# Mutating a minibinder against a bacterial thiamine-binding domain protein

The target is a bacterial protein containing a thiamine-binding protein domain. Its binding site combines an exposed strand edge with a neighboring helix, which a 93-residue minibinder meets with its fourth strand and first helix.

Target sequence: MQVIAAVSIAPLGTGSTSVSAYVAEAQRVLSRHPALRFRLDPMFTTIEGELAEIFRAIEEMHEALVALGAERLSTVIKIDDRRDASHSMEEKVTVVKEQL

Starting binder: SQRARDRRRADAFLENVFEFGKSLVTSGEDLTLTVESRTVEELENGELVGTYAVRARNAKVERTARTKATVLNKATLTAEIRIDFERRELPAQ

Predicted complex (target, then binder):
């Protein structure tokens, strides 16, 4: 099942550890999934690929962030699967821009 | 038929979410997994059918409800999944 997902993993109660270090680690995990396409945005990461592989990547991101020192994580995942039209994450933006 | 394919796809989506919830559960850790997923389906009268929910709490994952419905012709699968993970020792019972 090919989908587009928006993923935000937020470490909570970390004190002095920079959020950017956790974000960078999560991006490194994603880079090890060659079947997934992804783009870092300011508030979330957009991921395109097979739903099961996206979920495996998120699980690995949680494990990596815990290993980096996170003791509490808050994760939000929004998933969209449009069976009547299959658009890449770039095409979804382009379709809207052409209507502006 | 298209309705049968739509139902199988919605069920597969929900199974992926459930298996993901199970893969997150580890012994001795606290996990709150709240999943709100739905298949948007139009009946002849325009009512939503085929709403699913999966809930997990305190190192357990439970499938709470599955609504059986006739899927007419269109499904957009949208899920919002919230995971609150906290690493700590759970008290002995």
């Amino acid at each position: 099942m090919q989908v587009i997902a928006a993923v935000s993993i937020a470490p909570l109660g970390t004190g002095s550890t920079s959020v950017s270090a956790y974000v960078a680690e999560a991006q490194r995990v994603l880079s090890r999934h060659p079947a997934l396409r992804f783009r870092l945005d300011p508030m979330f990461t957009t991921i395109e690929g097979e739903l099961a592989e996206i979920f495996r990547a998120i699980e690995e991101m949680h494990e990596a962030l815990v290993a980096l020192g996170a003791e509490r994580l808050s994760t939000v995942i929004k998933i969209d699967d449009r069976r009547d039209a299959s658009h890449s994450m770039e095409e979804k933006v382009t379709v809207v821009k052409e209507q502006l | 038929s298209q309705r049968a394919r739509d139902r199988r796809r919605a069920d597969a989506f929900l199974e992926n979410v459930f298996e993901f919830g199970k893969s997150l559960v580890t012994s001795g850790e606290d996990l709150t997994l709240t999943v709100e997923s739905r298949t948007v389906e139009e009946l002849e009268n325009g009512e939503l059918v085929g709403t699913y929910a999966v809930r997990a709490r305190n190192a357990k994952v439970e499938r709470t409800a599955r609504t059986k419905a006739t899927v007419l012709n269109k499904a957009t699968l949208t899920a919002e999944i919230r995971i609150d993970f906290e690493r700590r020792e759970l008290p002995a019972q």

All structures and binding effects here are computed, not measured. Each design is compared with the parent sequence, meaning the best one so far.

## Arg82Phe/Asp84Ser/Phe85Arg

Q: On the binder's fourth strand, Arg82 hydrogen-bonds to target Ser74, Asp84 grazes Leu73 and Ser74, and Phe85 rests against Val66 and pairs with Leu73. Should Arg82Phe/Asp84Ser/Phe85Arg be considered a gain-of-binding variant?

A: Yes, it is predicted to gain binding, and it becomes the parent sequence. The new residues only brush the target, while binder Leu24 gains packing against target His62 and some packing elsewhere disappears. These contacts neither explain the gain nor single out a mutation.

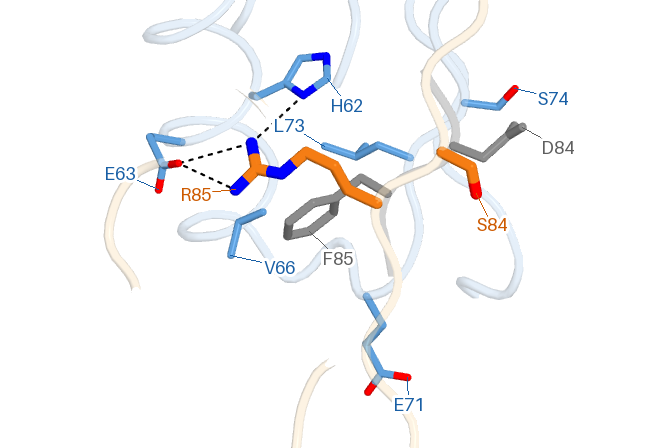
Phe85Arg and Asp84Ser, with old side chains gray, new ones orange, and target residues, including Val66, Leu73 and Ser74, blue. Each close-up shows one of several predicted models, with close polar atoms joined by dashes; the text follows the consensus of the predictions, so the two can differ.

## Lys74Ala

Q: Lys74, in a binder loop, grazes target Arg83. Is Lys74Ala an upgrade?

A: Yes, a large predicted upgrade, and it is carried forward. Ala74 makes no lasting contact, but binder Ala75 and Thr76 gain backbone hydrogen bonds to target Arg83 and Asp81, and binder Leu77 reaches target Met1. Removing a positive charge near Arg83 may let the loop settle closer.

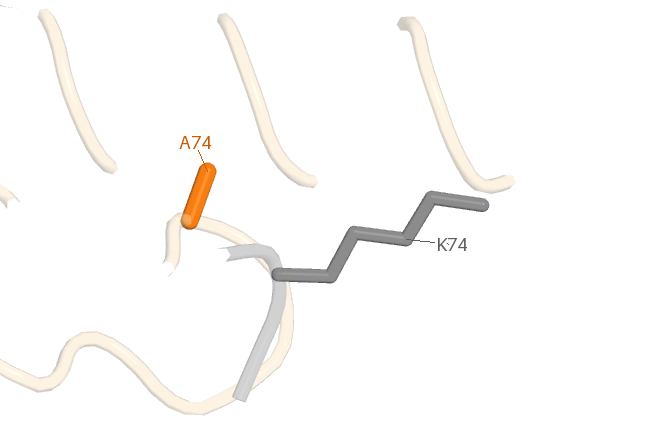
Lys74Ala, with the old binder laid onto the new pose and no target residue near enough to draw.

## Gln2Leu/Arg9Leu/Thr76Asp

Q: In the binder's first helix, Gln2 brushes target Arg83, while Arg9 lies against Met1 and Arg83 and salt-bridges Asp81. Binder Thr76 bonds to that aspartate's backbone. Does binding get worse or better with Gln2Leu/Arg9Leu/Thr76Asp?

A: Far worse, by prediction, and no reliable pose emerges. Losing the salt bridge while placing a negative charge near target Asp81 could be responsible, though the mutations cannot be separated.

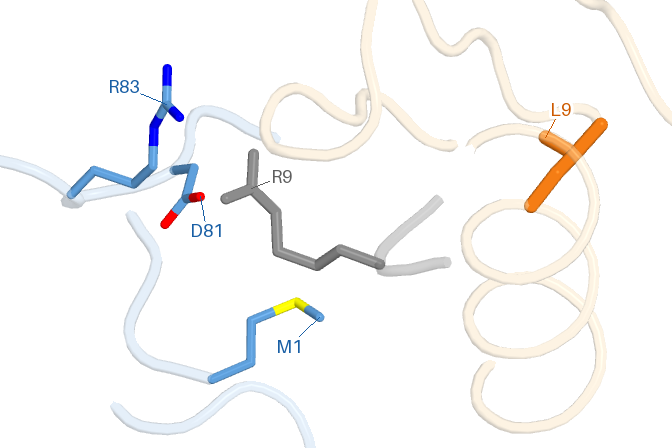
Arg9Leu laid onto the earlier pose, with target Met1, Asp81 and Arg83.

## Arg9Glu/Arg63Glu/Arg88Tyr

Q: Binder Arg9 and third-strand Arg63 form salt bridges with target Asp81 and Glu63, while binder Arg88 has no steady partner. With Arg9Glu/Arg63Glu/Arg88Tyr, does the binder become less sticky?

A: No, it is modelled as about equally sticky, and the parent sequence stays. Both bridges go, but Glu9 takes over from binder Asp6 in pairing with target Arg83, and binder Phe20 and Thr76 gain packing. The gains may offset the losses.

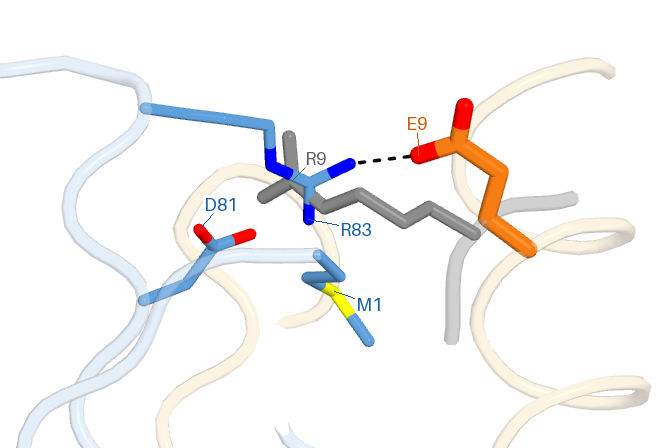
Arg9Glu beside target Met1, Asp81 and Arg83.

## Arg87Lys

Q: Arg87, on the binder's fourth strand, shares a backbone hydrogen bond with target Glu71. Does Arg87Lys compromise recognition of the target?

A: No, predicted recognition is essentially unaffected, and the mutation is not kept. Lys87 retains the bond and leans on target Val66. A backbone bond can plausibly accommodate either long, positive side chain.

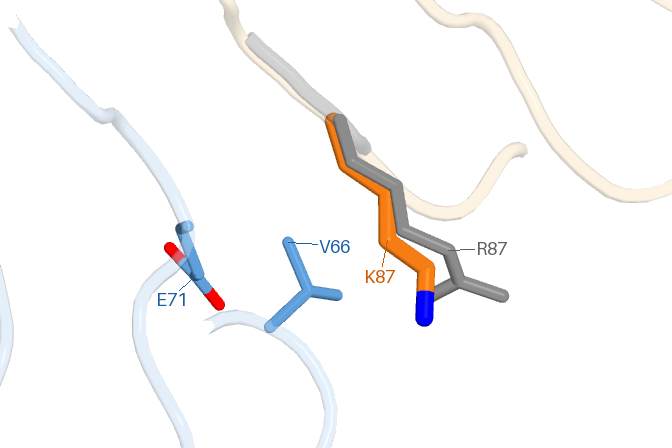
Arg87Lys with target Val66 and Glu71.

## Ile81Met

Q: Midway along that strand, binder Ile81 packs against target Phe55 and Ile77 and bonds to the Ile77 backbone. Does Ile81Met count as a gain-of-binding variant?

A: No, it is predicted to lose binding heavily and is dropped. Met81 still touches target Ile77 but loses Phe55 and the backbone bond, and the binder loop loses its bonds to target Asp81 and Arg83. Branched isoleucine favors strands and probably holds this region in place better than flexible methionine.

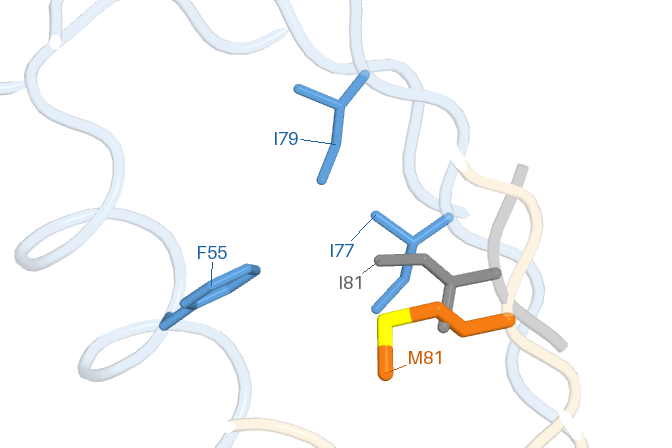
Ile81Met among target Phe55, Ile77 and Ile79.

## Leu77Phe

Q: Leu77, early in the binder's fourth strand, sits against target Met1 and Asp81. Is Leu77Phe an upgrade?

A: No, a steep computed downgrade, so leucine stays. Phe77 contacts target Asp81 and bonds to its backbone but leaves Met1. The preceding loop's hydrogen bonds vanish, as does the bridge from binder Asp6 to target Arg83, suggesting that the ring is too bulky here.

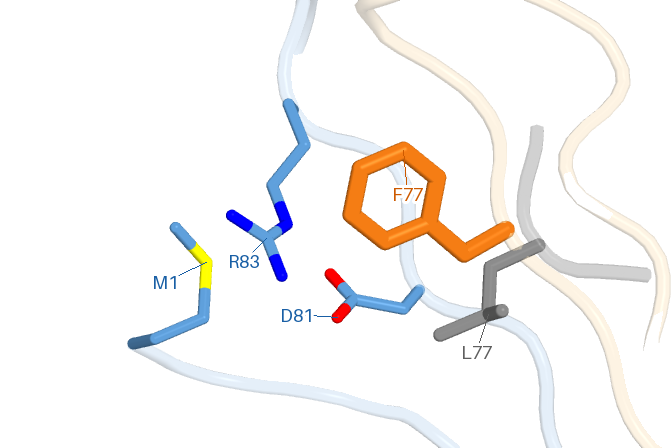
Leu77Phe near target Met1, Asp81 and Arg83.

## Leu24Arg/Thr76His/Arg85Asp

Q: Binder Leu24, in the first helix, rests on target Glu59 and His62, and binder Thr76 bonds to target Asp81. Binder Arg85 now touches target His62, salt-bridges Glu63 and pairs with the Leu73 backbone. Is binding worse or better with Leu24Arg/Thr76His/Arg85Asp?

A: Worse, the prediction says, and the design is set aside. Arg24 hydrogen-bonds to target His62, but His76 only skims Asp81 and Asp85 keeps just its backbone bond. An added negative charge near target Glu63 may contribute, although no mutation is isolated.

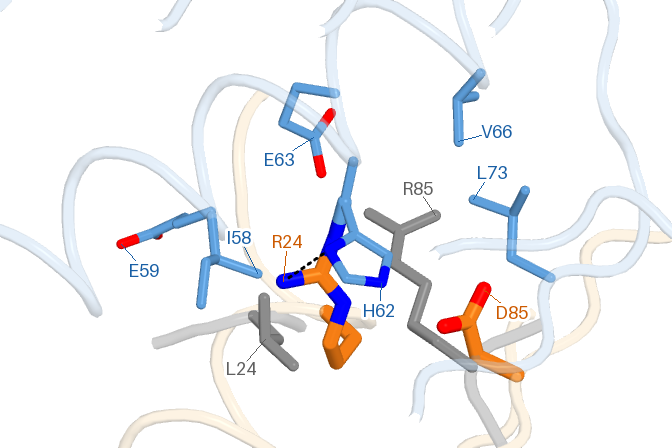
Arg85Asp and Leu24Arg, with target residues including Glu59, His62, Glu63 and Leu73.

## Ala79Ile

Q: Ala79, on the binder's fourth strand, pairs backbone to backbone with target Ile79. Does Ala79Ile make the binder less sticky?

A: Yes, it is expected to be less sticky, so alanine stays. The pairing survives, but the larger side chain adds no packing, and binder Thr76 loses its bond to target Asp81. There may be little room for bulk here.

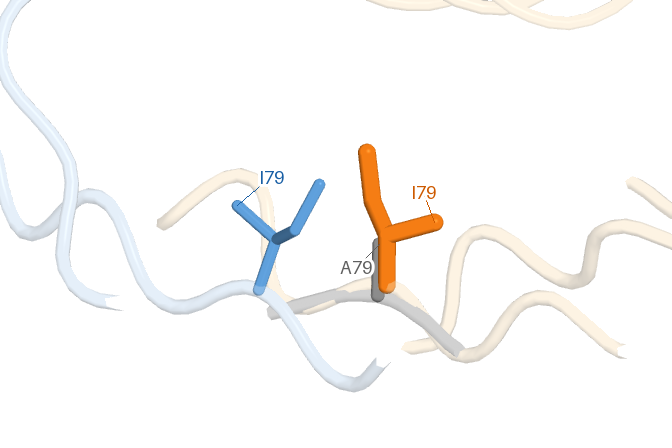
Binder Ala79Ile opposite target Ile79.

## Arg88Lys

Q: Arg88, late in the binder's fourth strand, has no lasting target contact. Does Arg88Lys compromise recognition?

A: No, modelled recognition is about the same, and the parent sequence stands. Lys88 finds no partner either, which probably explains why the swap matters little.

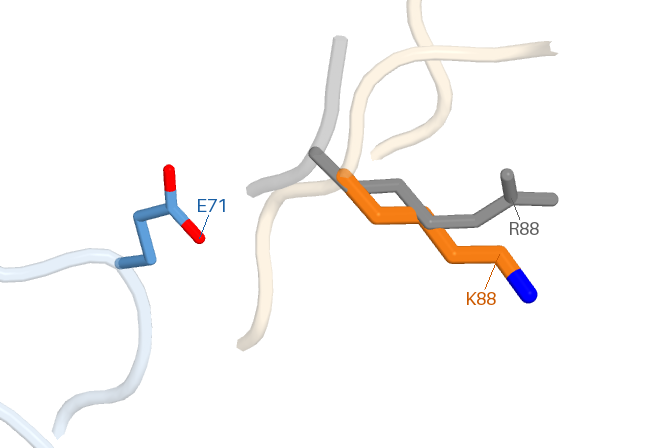
Arg88Lys with target Glu71.

## Arg85Lys

Q: Binder Arg85 engages target His62, Glu63 and the Leu73 backbone. Should Arg85Lys be considered a gain-of-binding variant?

A: No, it suffers a large predicted loss and is discarded. Lys85 holds no steady contact, and distant interactions also go, including the backbone bond from binder Ala79 to target Ile79. Positive charge alone seems insufficient; arginine's flat, longer-reaching tip may fit against target His62 where lysine cannot.

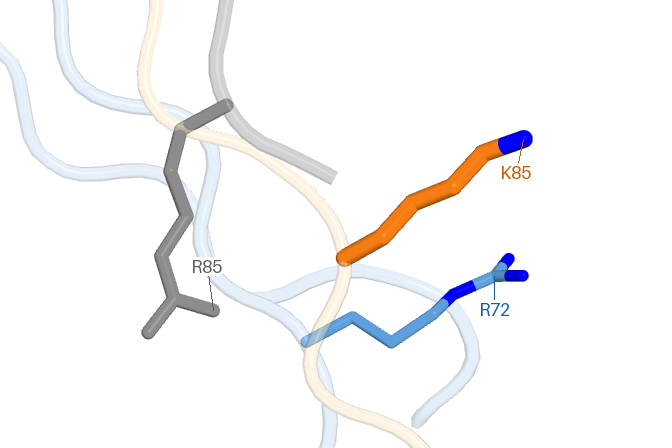
Arg85Lys near target Arg72, with the old binder laid onto the new pose.

## Arg85His

Q: The same binder arginine packs against target His62 and supplies a salt bridge to Glu63. Is Arg85His an upgrade?

A: Yes, a predicted upgrade, and it becomes the parent sequence. His85 gives up the bridge but both packs against and hydrogen-bonds to target His62, keeping the Leu73 backbone bond. Binder Ser27 also gains contact with target Glu63. A compact polar ring apparently suits this spot better than a long charged chain.

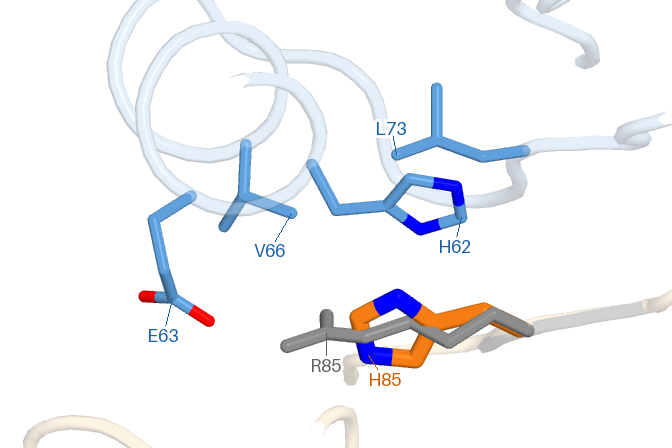
Arg85His with target His62, Glu63, Val66 and Leu73.

## Ala75Gln

Q: In this parent sequence, loop residue Ala75 has no steady hold on the target. Does binding get worse or better with Ala75Gln?

A: Most likely neither, by prediction, and alanine remains. Gln75 also stays unengaged, so its polar side chain seems to add nothing.

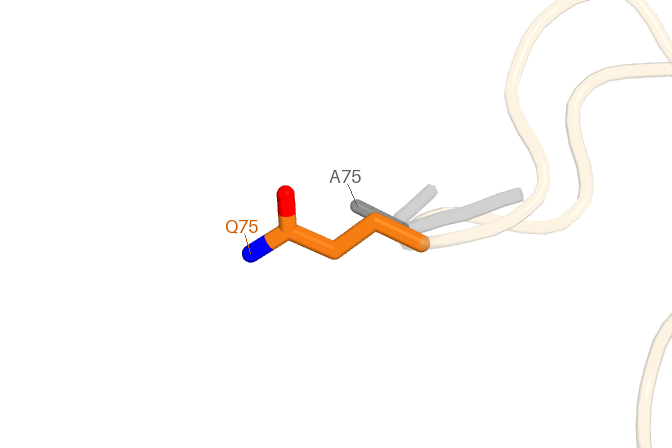
Ala75Gln, with no target residue close enough to show.

## Phe13Val/Asn16Ser/Glu86Arg

Q: On the binder's first helix, Phe13 lies against target Leu51 and Ile79, and Asn16 grazes target Phe55. Binder Glu86, on the fourth strand, rests against target Arg72. With Phe13Val/Asn16Ser/Glu86Arg, does the binder become less sticky?

A: Yes, it is computed to be far less sticky and is rejected. Val13 loses both hydrophobic partners, Ser16 still grazes target Phe55, and binder Val17, Phe20 and Ser27 lose packing. Arg86 puts like charge beside target Arg72. Poorer hydrophobic coverage and repulsion are both plausible causes.

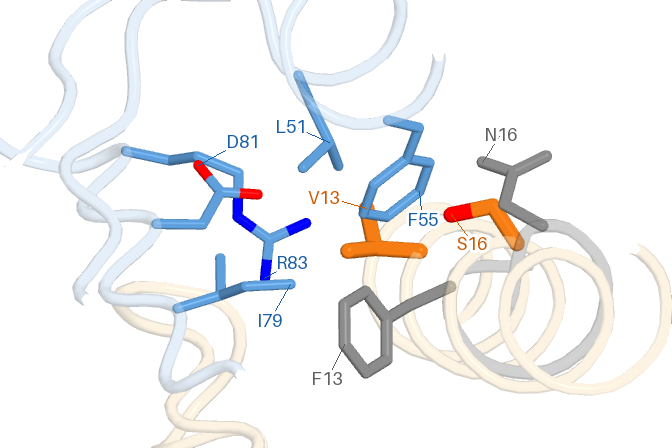
Phe13Val and Asn16Ser, with target residues including Leu51, Phe55 and Ile79.

## Ala75Lys

Q: Ala75 in the binder loop still lacks a steady partner. Does Ala75Lys compromise recognition?

A: No, predicted recognition hardly changes, and the mutation is not adopted. Lys75 makes a backbone hydrogen bond to target Arg83. With alanine, glutamine and lysine faring alike, this side chain probably matters little.

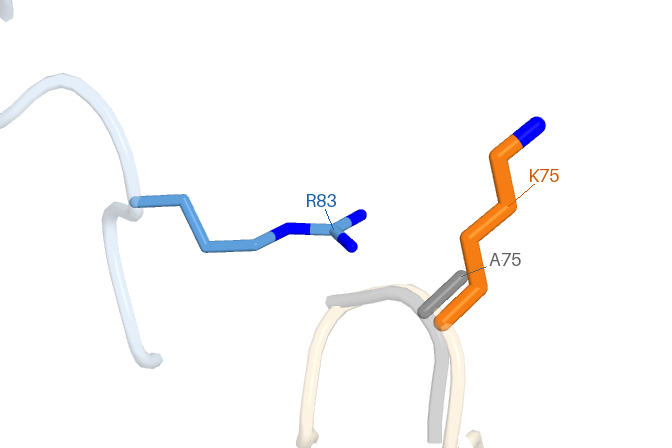
Ala75Lys beside target Arg83.

## Glu86His

Q: Binder Glu86 lies against target Arg72. Is Glu86His a gain-of-binding variant?

A: No, the predicted effect is neutral, so glutamate stays. His86 keeps the packing and hydrogen-bonds to target Arg72, suggesting that a negative charge is not required here.

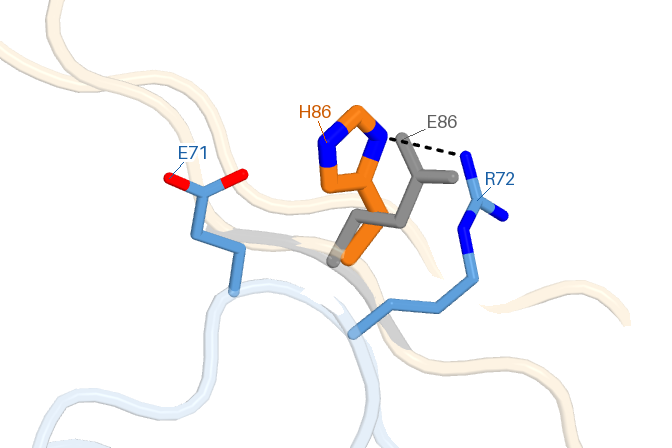
Glu86His with target Glu71 and Arg72.

## Thr76Tyr

Q: Binder loop residue Thr76 shares a backbone hydrogen bond with target Asp81. Is Thr76Tyr an upgrade?

A: No, it is modelled as more of a sidegrade and is not kept. Tyr76 trades that bond for packing against target Asp84, possibly an even exchange.

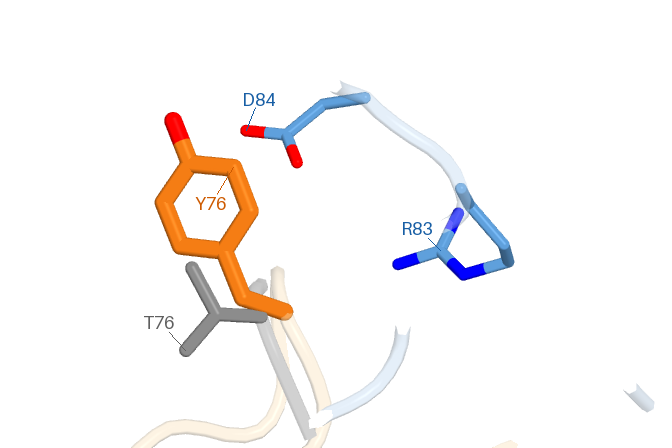
Thr76Tyr near target Arg83 and Asp84.

## What the target wants from a binder

The best design carries Lys74Ala/Arg82Phe/Asp84Ser/Phe85His. It is predicted to bind far better than the starting binder, with a confidently modelled interface.

Final binder: SQRARDRRRADAFLENVFEFGKSLVTSGEDLTLTVESRTVEELENGELVGTYAVRARNAKVERTARTKATVLNAATLTAEIFISHERRELPAQ

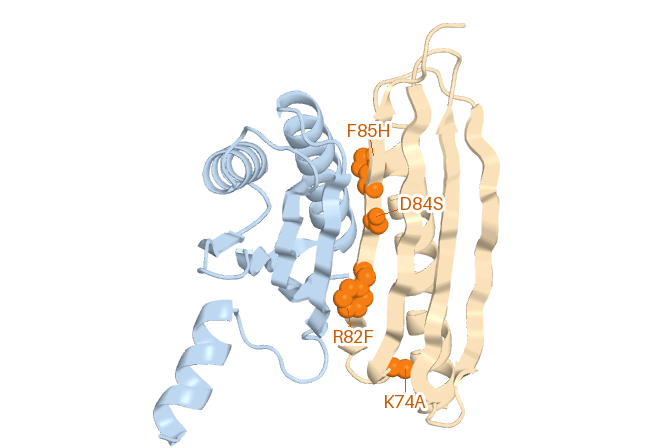
The final complex, with the target pale blue, the binder pale orange and the side chains that differ from the start as orange spheres.

The predictions favor a binder strand paired along the target's backbone from Glu71 to Asp81. On that strand they prefer leucine at 77, small alanine at 79 and branched isoleucine at 81, where phenylalanine, isoleucine and methionine, respectively, fare worse. Alongside, hydrophobic binder Phe13, Val17 and Phe20 cover target Leu51, Phe55, Ile58 and Ile79, though none is tested alone.

At binder position 85, they favor a polar ring that engages target His62, with histidine ahead of arginine and lysine far behind. At binder position 74, near target Arg83, they strongly prefer alanine to lysine. Binder positions 75, 87 and 88 tolerate the mutations tried. Less certainly, because the evidence comes from combined mutations, the predictions argue against shrinking binder Phe13 or placing like charges beside target Glu63, Arg72 and Asp81.